The target is a DUF1488 domain-containing protein from Alcaligenaceae.

Target sequence, possibly a single domain of the protein: MAAIWEIAVVEDGAVFWLETGHRYVACRCTTDVLRRVERSTGLSGVAALRAAEDELVEEASRRLAEREDLPLRLAYHD

Starting nanobody (VHH), numbered sequentially like the target: QVQLQESGGGLVQAGGSLRLSCAASGGTDSIIKMAWFRQAPGKAREFAAGINVLTETTDYEDSVKGRFTISRDNAKNTMYLQMNSLKPEDTAVYYCAAGVNPKSTSLSDPATYDYWGKGTQVTVSS

The two are predicted to dock like this:
Amino acid sequence: MAAIWEIAVVEDGAVFWLETGHRYVACRCTTDVLRRVERSTGLSGVAALRAAEDELVEEASRRLAEREDLPLRLAYHD
Amino acid sequence: QVQLQESGGGLVQAGGSLRLSCAASGGTDSIIKMAWFRQAPGKAREFAAGINVLTETTDYEDSVKGRFTISRDNAKNTMYLQMNSLKPEDTAVYYCAAGVNPKSTSLSDPATYDYWGKGTQVTVSS
Repeated sequence: MAAIWEIAVVEDGAVFWLETGHRYVACRCTTDVLRRVERSTGLSGVAALRAAEDELVEEASRRLAEREDLPLRLAYHD
Repeated sequence: QVQLQESGGGLVQAGGSLRLSCAASGGTDSIIKMAWFRQAPGKAREFAAGINVLTETTDYEDSVKGRFTISRDNAKNTMYLQMNSLKPEDTAVYYCAAGVNPKSTSLSDPATYDYWGKGTQVTVSS
């Protein structure tokens, strides 16, 4: 049921919306996350993040369940 | 639900400036984009300026580019429209709009906006 929408690369990394249940939650990932996803997928930018959707959904959903402040900030060091 | 309150409209002479404000309250965490639309008497409502909340990307109707600047204060959930070099043809009711559906990303399409303010009148005299 969870999905990500409106993925965009920005100066400080990337942003997207997590769709979960009947709501949308703002998410930001760091440049480090973007670079790691690019290396692991062999793709760049939005295509890389789309290819890693399941990982991003899992990480964002975990942080949401822990009631972190919005927007959710995703980093590999968590 | 999201509630939008415009302010800052008024009467101004051609060449003058106004700054419109749109304060958002209620489920503001879900707002993905905001925009100003305007409607002159006898005309269809038209896009003036829009902003994406996450990317901060902006878009402008050609007739206002270089004269109008849209901006947003994230801490206050307030959007602004700085209108400079105003012309009589800018006379209209200006509406604040907010969209909450990331699947509908167009900044300029009024059908993709879910919440609307009541509007504020801007009158530019010759």

All structures and outcomes here are computed predictions, and none has been tested in the laboratory.

## Variant 1: L54D

The mutation L54D, in the nanobody's CDR2, is computed to be unfavorable. It exchanges a hydrophobic side chain for a small, negatively charged one. Neither the starting design nor the variant can be placed reliably on the target, so there are no contacts to explain the difference. The starting design remains the current lead.

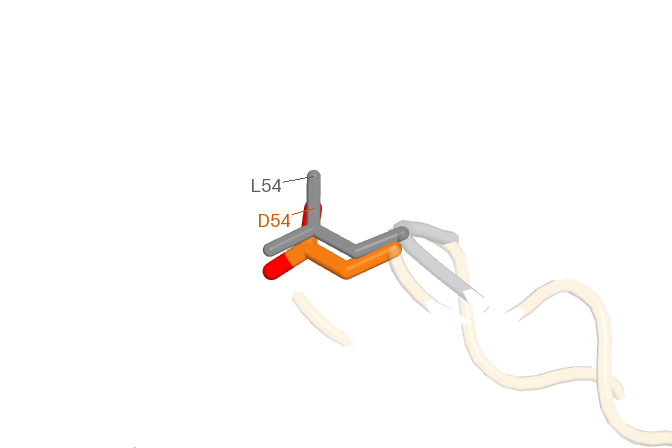
L54D with the old binder laid onto the new pose, the old side chain gray and the new one orange; target residues, blue in the close-ups, are too distant to be drawn here. Dashes in these pictures mark polar contacts in a single prediction; the text follows the consensus of the predictions, so the two can differ.

## Variant 2: T55S

At the next CDR2 position, T55S is computed to be favorable. The nanobody now adopts a credible pose, with S55 lightly brushing the target's A8, V10 and V15. Serine keeps threonine's hydroxyl but lacks its methyl group, which suggests that a smaller side chain lets the loop settle against this surface. The variant becomes the current lead.

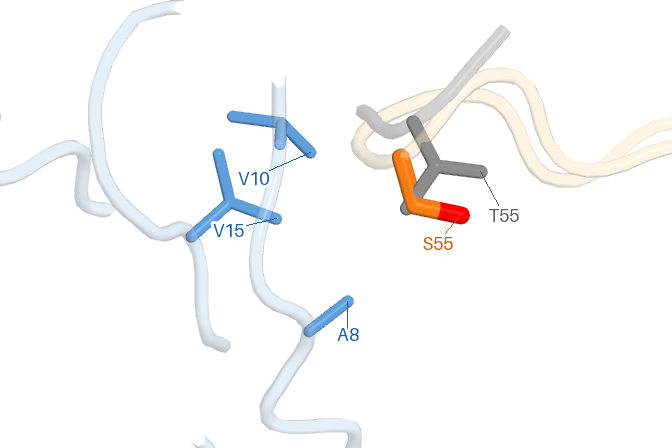
T55S with target residues A8, V10 and V15.

## Variant 3: D29E

In CDR1, D29E is computed to be neutral. Aspartate and glutamate both only graze the target's W17. The mutation lengthens the side chain without changing its charge, and the extra reach finds no new partner. The lead keeps D29.

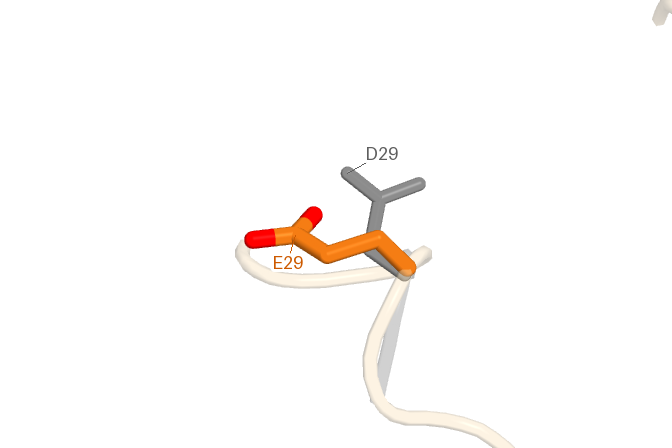
D29E, with no target residue near enough to be drawn.

## Variant 4: L54Y

L54Y is computed to be strongly unfavorable. In the current lead, the nanobody's L54 rests against V15, F16, W17 and A26, a hydrophobic patch on the target's strands. With tyrosine, the pose becomes too uncertain to assign contacts. A rigid ring tipped with a hydroxyl is probably a poor fit for a space that suits leucine, and L54 stays.

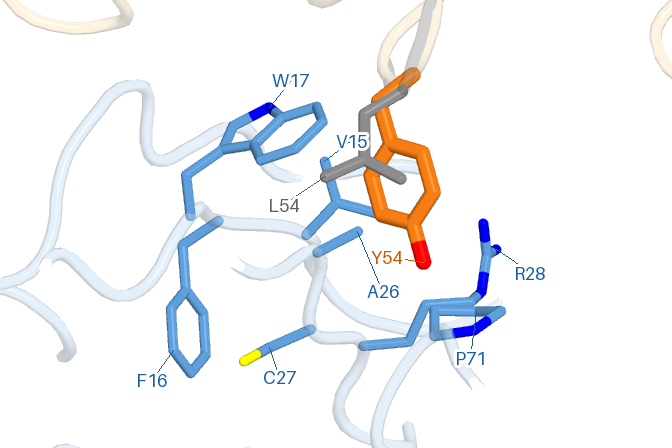
L54Y with target residues V15, F16, W17, A26, C27, R28 and P71.

## Variant 5: I32V

Shortening a CDR1 side chain with I32V is computed to be favorable. Valine lies against the target's W17, as isoleucine did, and in CDR3 the nanobody's K103 gains contact with the target's Y24. Removing one carbon while keeping the branched, hydrophobic shape may let the neighboring loop seat more closely. This variant, carrying T55S and I32V, is the new lead.

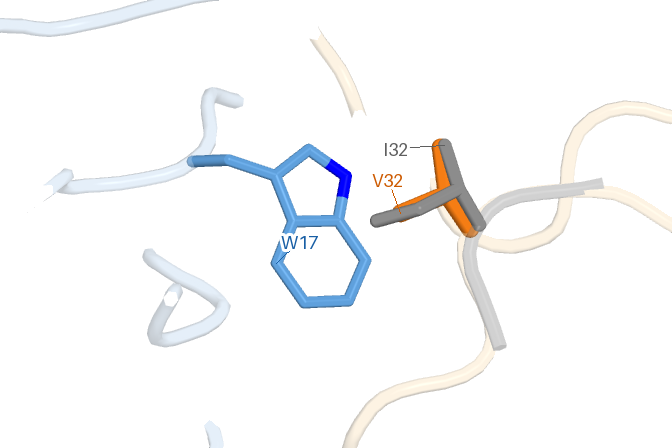
I32V with target residue W17.

## Variant 6: K103I

The CDR3 mutation K103I is computed to be unfavorable. Lysine does two jobs here: it lies against the target's W5 and Y24, and its charged tip forms a salt bridge with the target's E19. Isoleucine retains only the W5 contact. The loss of both reach and charge is the likely cost, and the lead keeps K103.

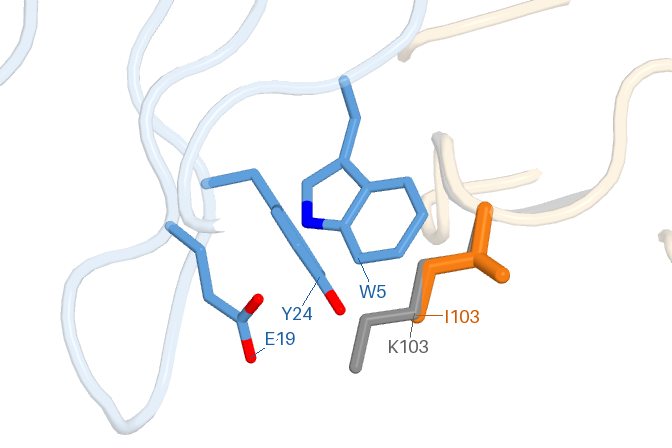
K103I with target residues W5, E19 and Y24.

## Variant 7: S55L

Placing leucine at position 55, S55L, is computed to be strongly unfavorable. Serine makes only glancing contact with the target's A8, V10 and V15, whereas the leucine variant has no dependable pose at all. These nonpolar neighbors might seem to invite a larger hydrophobic residue, but light contact need not mean spare room. S55 is retained.

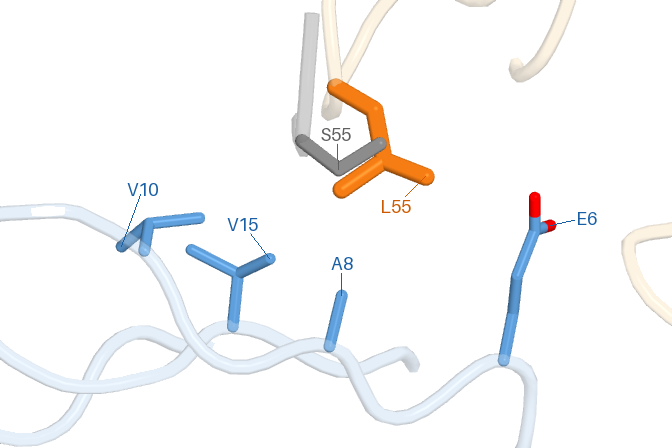
S55L with target residues E6, A8, V10 and V15.

## Variant 8: V32L

For V32L, the change is computed to be strongly unfavorable. Leucine still meets the target's W17, but the nanobody's K103 loses its contact with Y24, the one that appeared with valine. Leucine is larger and branches farther from the backbone, so it may shift how the nanobody sits against the tryptophan. V32 stays in the lead.

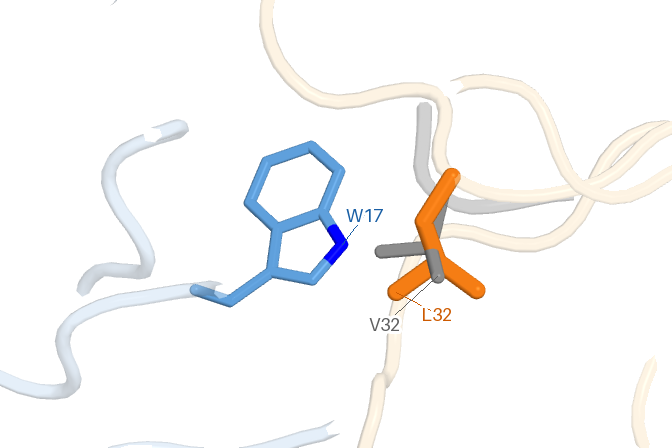
V32L with target residue W17.

## Variant 9: V32P

Proline at the same position, V32P, is computed to be unfavorable. Contact with the target's W17 persists, so the contacts do not explain the result. Proline is compact like valine, but it restricts the backbone and removes an amide hydrogen, either of which could disturb CDR1. The current lead is unchanged.

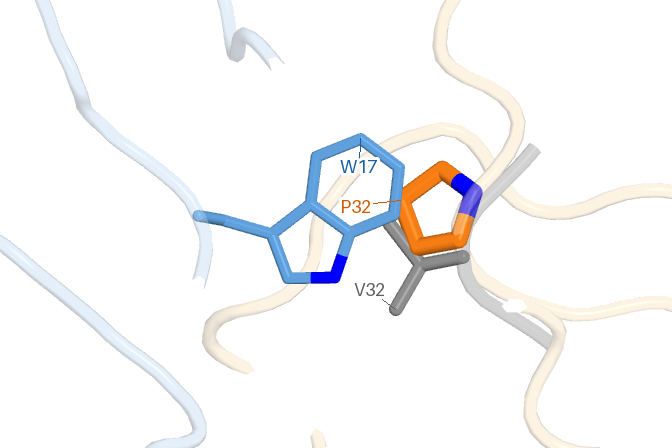
V32P with target residue W17.

## Variant 10: N52R

In CDR2, N52R is computed to be favorable. Asparagine forms a hydrogen bond with E6, in a loop of the target; arginine lies along that glutamate and forms a salt bridge with it. The long, positively charged side chain complements the acid, which apparently outweighs the loss of close contact between the nanobody's D29 and the target's L70. N52R joins T55S and I32V in the current lead.

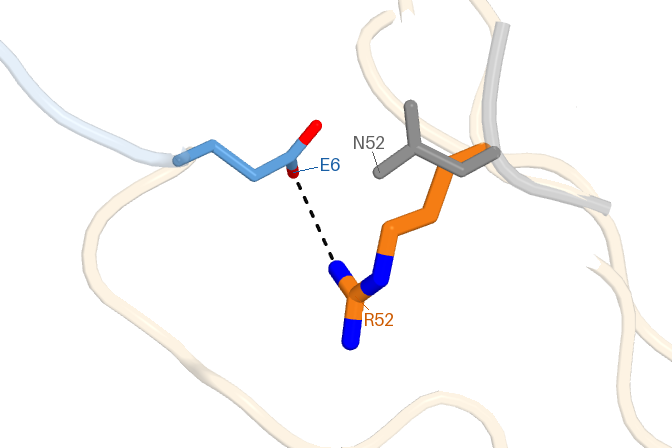
N52R with target residue E6.

## Variant 11: V100I

The CDR3 mutation V100I is computed to make no appreciable difference. Valine and isoleucine each just skim the target's Y24. Position 100 seems to lie at the margin of the interface, where an extra carbon is tolerated but adds little. The lead keeps V100.

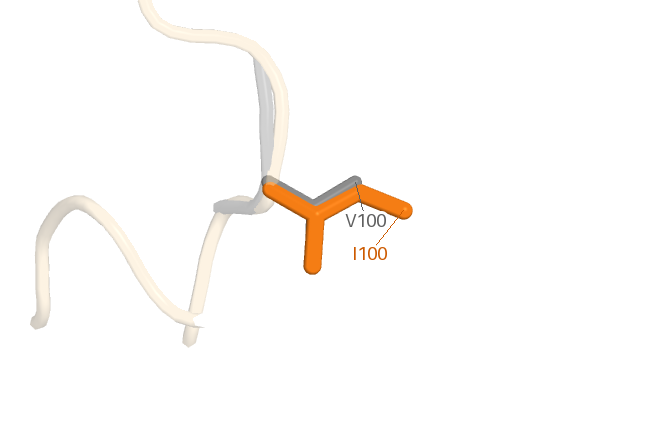
V100I, with no target residue close enough to appear.

## Variant 12: L54F

An aromatic ring at position 54, introduced by L54F, is computed to be strongly unfavorable. In the current lead, L54 nestles against the target's V15, F16, W17, A26 and R28 and makes a backbone hydrogen bond with R28. Phenylalanine touches all of these and also reaches C27 and P71, but the hydrogen bond is lost.

The ring may be pushing the loop away from its preferred position. Since phenylalanine and tyrosine both fare badly, ring bulk is a likelier problem than tyrosine's hydroxyl alone. L54 is kept.

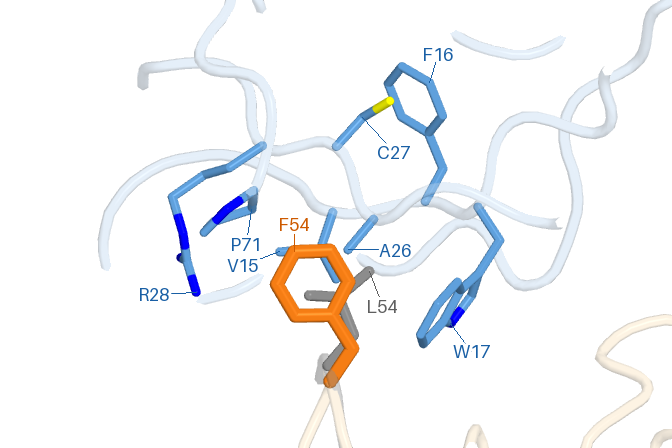
L54F with target residues V15, F16, W17, A26, C27, R28 and P71.

## Variant 13: S55T

Restoring the original threonine with S55T is computed to be unfavorable. The residue's faint contacts shift from the target's A8, V10 and V15 to E6, A8 and V15, while the nanobody's D29 regains close contact with L70. These small changes offer no clear cause, but serine is now preferred to threonine in two different backgrounds, consistent with limited room. S55 remains.

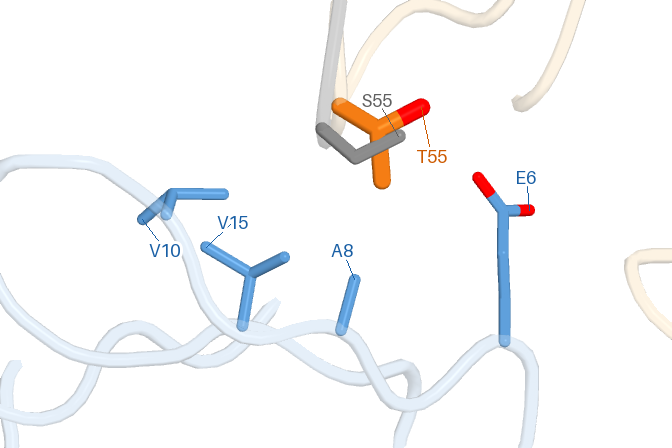
S55T with target residues E6, A8, V10 and V15.

## Variant 14: P102L

P102L, in CDR3, is computed to be unfavorable. Proline sits among the target's aromatic W5, W17 and Y24. Leucine keeps these contacts, reaches E6 and adds a backbone hydrogen bond with Y24, yet the adjacent K103 loses its own contact with Y24. Proline's ring stacks well against aromatic faces and stiffens the backbone, so it may hold the loop in a shape that serves both residues. The lead keeps P102.

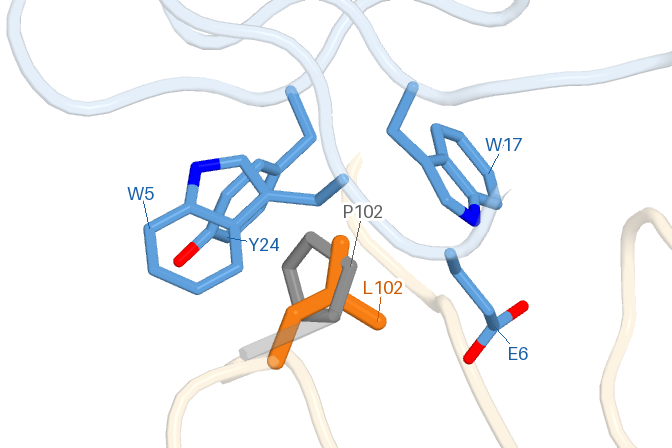
P102L with target residues W5, E6, W17 and Y24.

## Variant 15: S55L

Repeated in a lead that now contains R52, S55L is again computed to be strongly unfavorable. This time a pose is available: where serine brushed the target's A8, V10 and V15, leucine presses against E6 and A8. The nanobody's R52 no longer lies snugly along E6, although D29 recovers its contact with L70. Leucine appears to crowd the arginine, though that cannot be the whole explanation, because it was also harmful beside N52. The lead is unchanged.

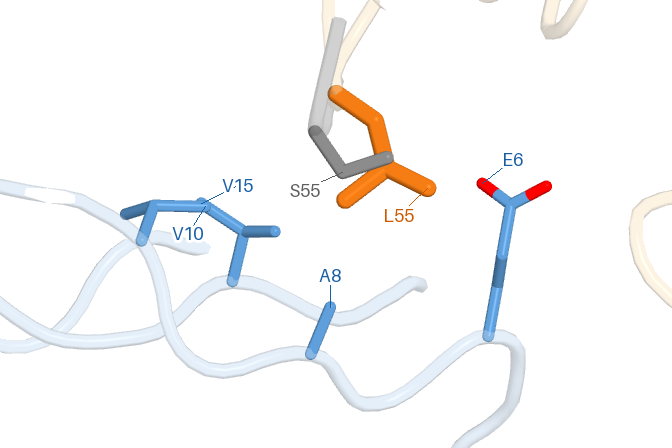
S55L with target residues E6, A8, V10 and V15.

## Variant 16: S55R

A long, charged side chain at this site, S55R, is computed to be unfavorable. Arginine leans on the target's A8 in place of serine's light contacts and forms no salt bridge with the nearby E6. As with leucine, the nanobody's R52 loses its close fit against E6 while D29 regains L70. Every larger residue tried here does worse than serine, which points to size as the constraint. S55 stays.

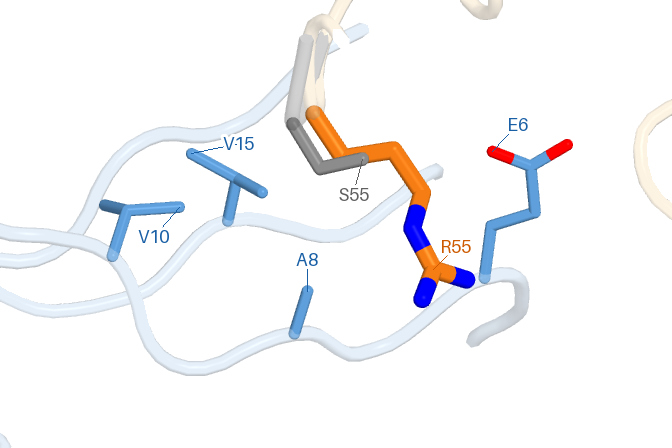
S55R with target residues E6, A8, V10 and V15.

## Variant 17: D29L

Removing a CDR1 charge with D29L is computed to be neutral. Both residues make only slight contact with the target's W17 and L70. With aspartate, glutamate and leucine performing alike, position 29 probably contributes little to the interface. The current lead retains D29.

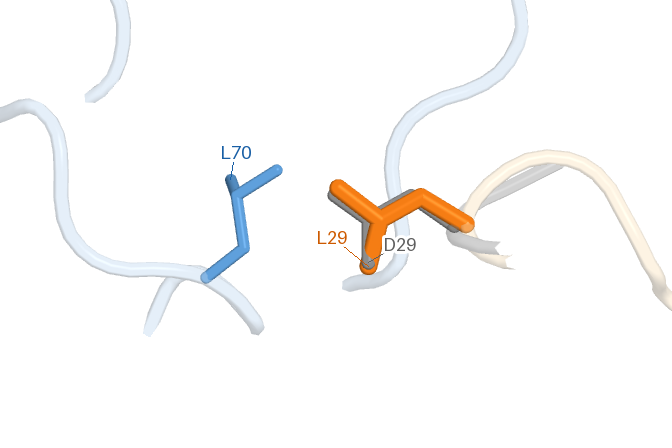
D29L with target residue L70.

## Variant 18: L54V

The smaller side chain of L54V is computed to be unfavorable. Valine still reaches the target's V15 and W17, but it gives up leucine's contacts with F16, A26 and R28, along with the backbone hydrogen bond to R28. Valine seems too short to fill the site, just as the aromatic residues seem too bulky for it. L54 is retained.

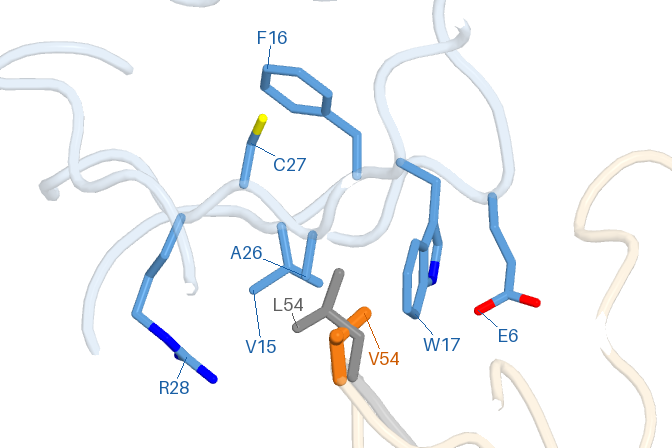
L54V with target residues E6, V15, F16, W17, A26, C27 and R28.

## Variant 19: K103Y

With K103Y, the outcome is computed to be unfavorable. Tyrosine preserves lysine's contacts with the target's W5 and Y24, lies against E19, and forms hydrogen bonds with E19 and Y24. It cannot, however, replace the salt bridge to E19. Isoleucine loses that same interaction, so the positive charge is probably what neutral packing and hydrogen bonding fail to make up for. The lead keeps K103.

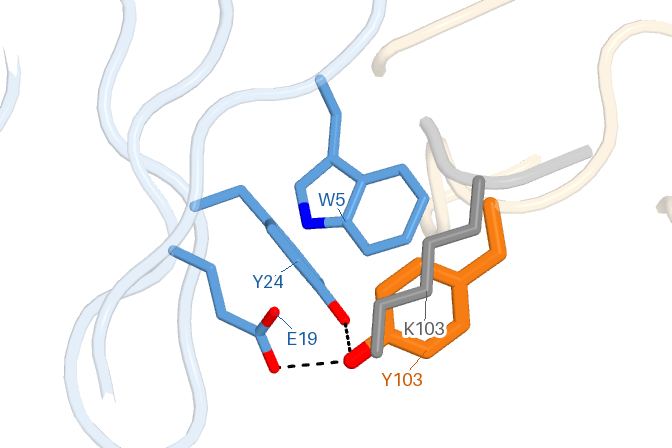
K103Y with target residues W5, E19 and Y24.

## The final design and the target's preferences

The best design is variant 10, which carries I32V, N52R and T55S. It is computed to be far more favorable than the starting nanobody, although its interface is predicted with only moderate confidence.

Final sequence: QVQLQESGGGLVQAGGSLRLSCAASGGTDSIVKMAWFRQAPGKAREFAAGIRVLSETTDYEDSVKGRFTISRDNAKNTMYLQMNSLKPEDTAVYYCAAGVNPKSTSLSDPATYDYWGKGTQVTVSS

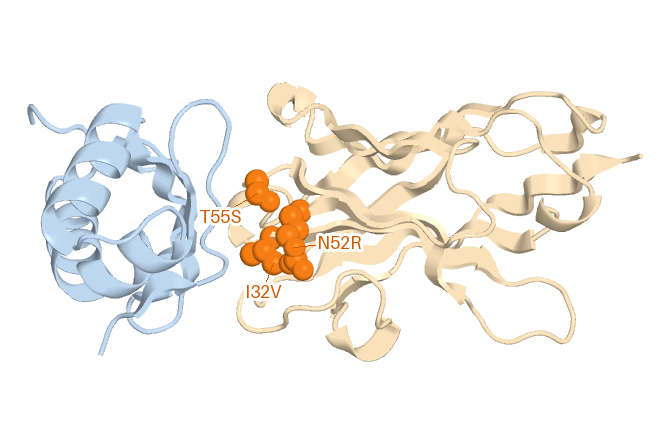
The final complex, with the target pale blue, the binder pale orange and the side chains that differ from the start shown as orange spheres.

The predictions favor a binder that covers the target's hydrophobic strand surface with closely fitting side chains and pairs the nearby glutamates with positive charges. On the nanobody, leucine at 54 fills the patch formed by the target's V15, F16, W17 and A26 and makes a backbone hydrogen bond with R28. A compact valine at 32 meets W17, and proline at 102 sits among W5, W17 and Y24. Arginine at 52 pairs with E6, while lysine at 103 pairs with E19 and lies against W5 and Y24. Position 55 touches the target only lightly and does best as a small serine. Positions 29 and 100 tolerate the substitutions tried without benefiting from them.

The predictions disfavor aromatic, shorter or acidic residues at 54, anything tried that is larger than serine at 55, larger residues or proline at 32, leucine at 102, and loss of the charge at 103. Added contacts alone are a poor guide against this target: L54F, P102L and K103Y each make new ones, yet each gives up an existing interaction and is computed to be unfavorable.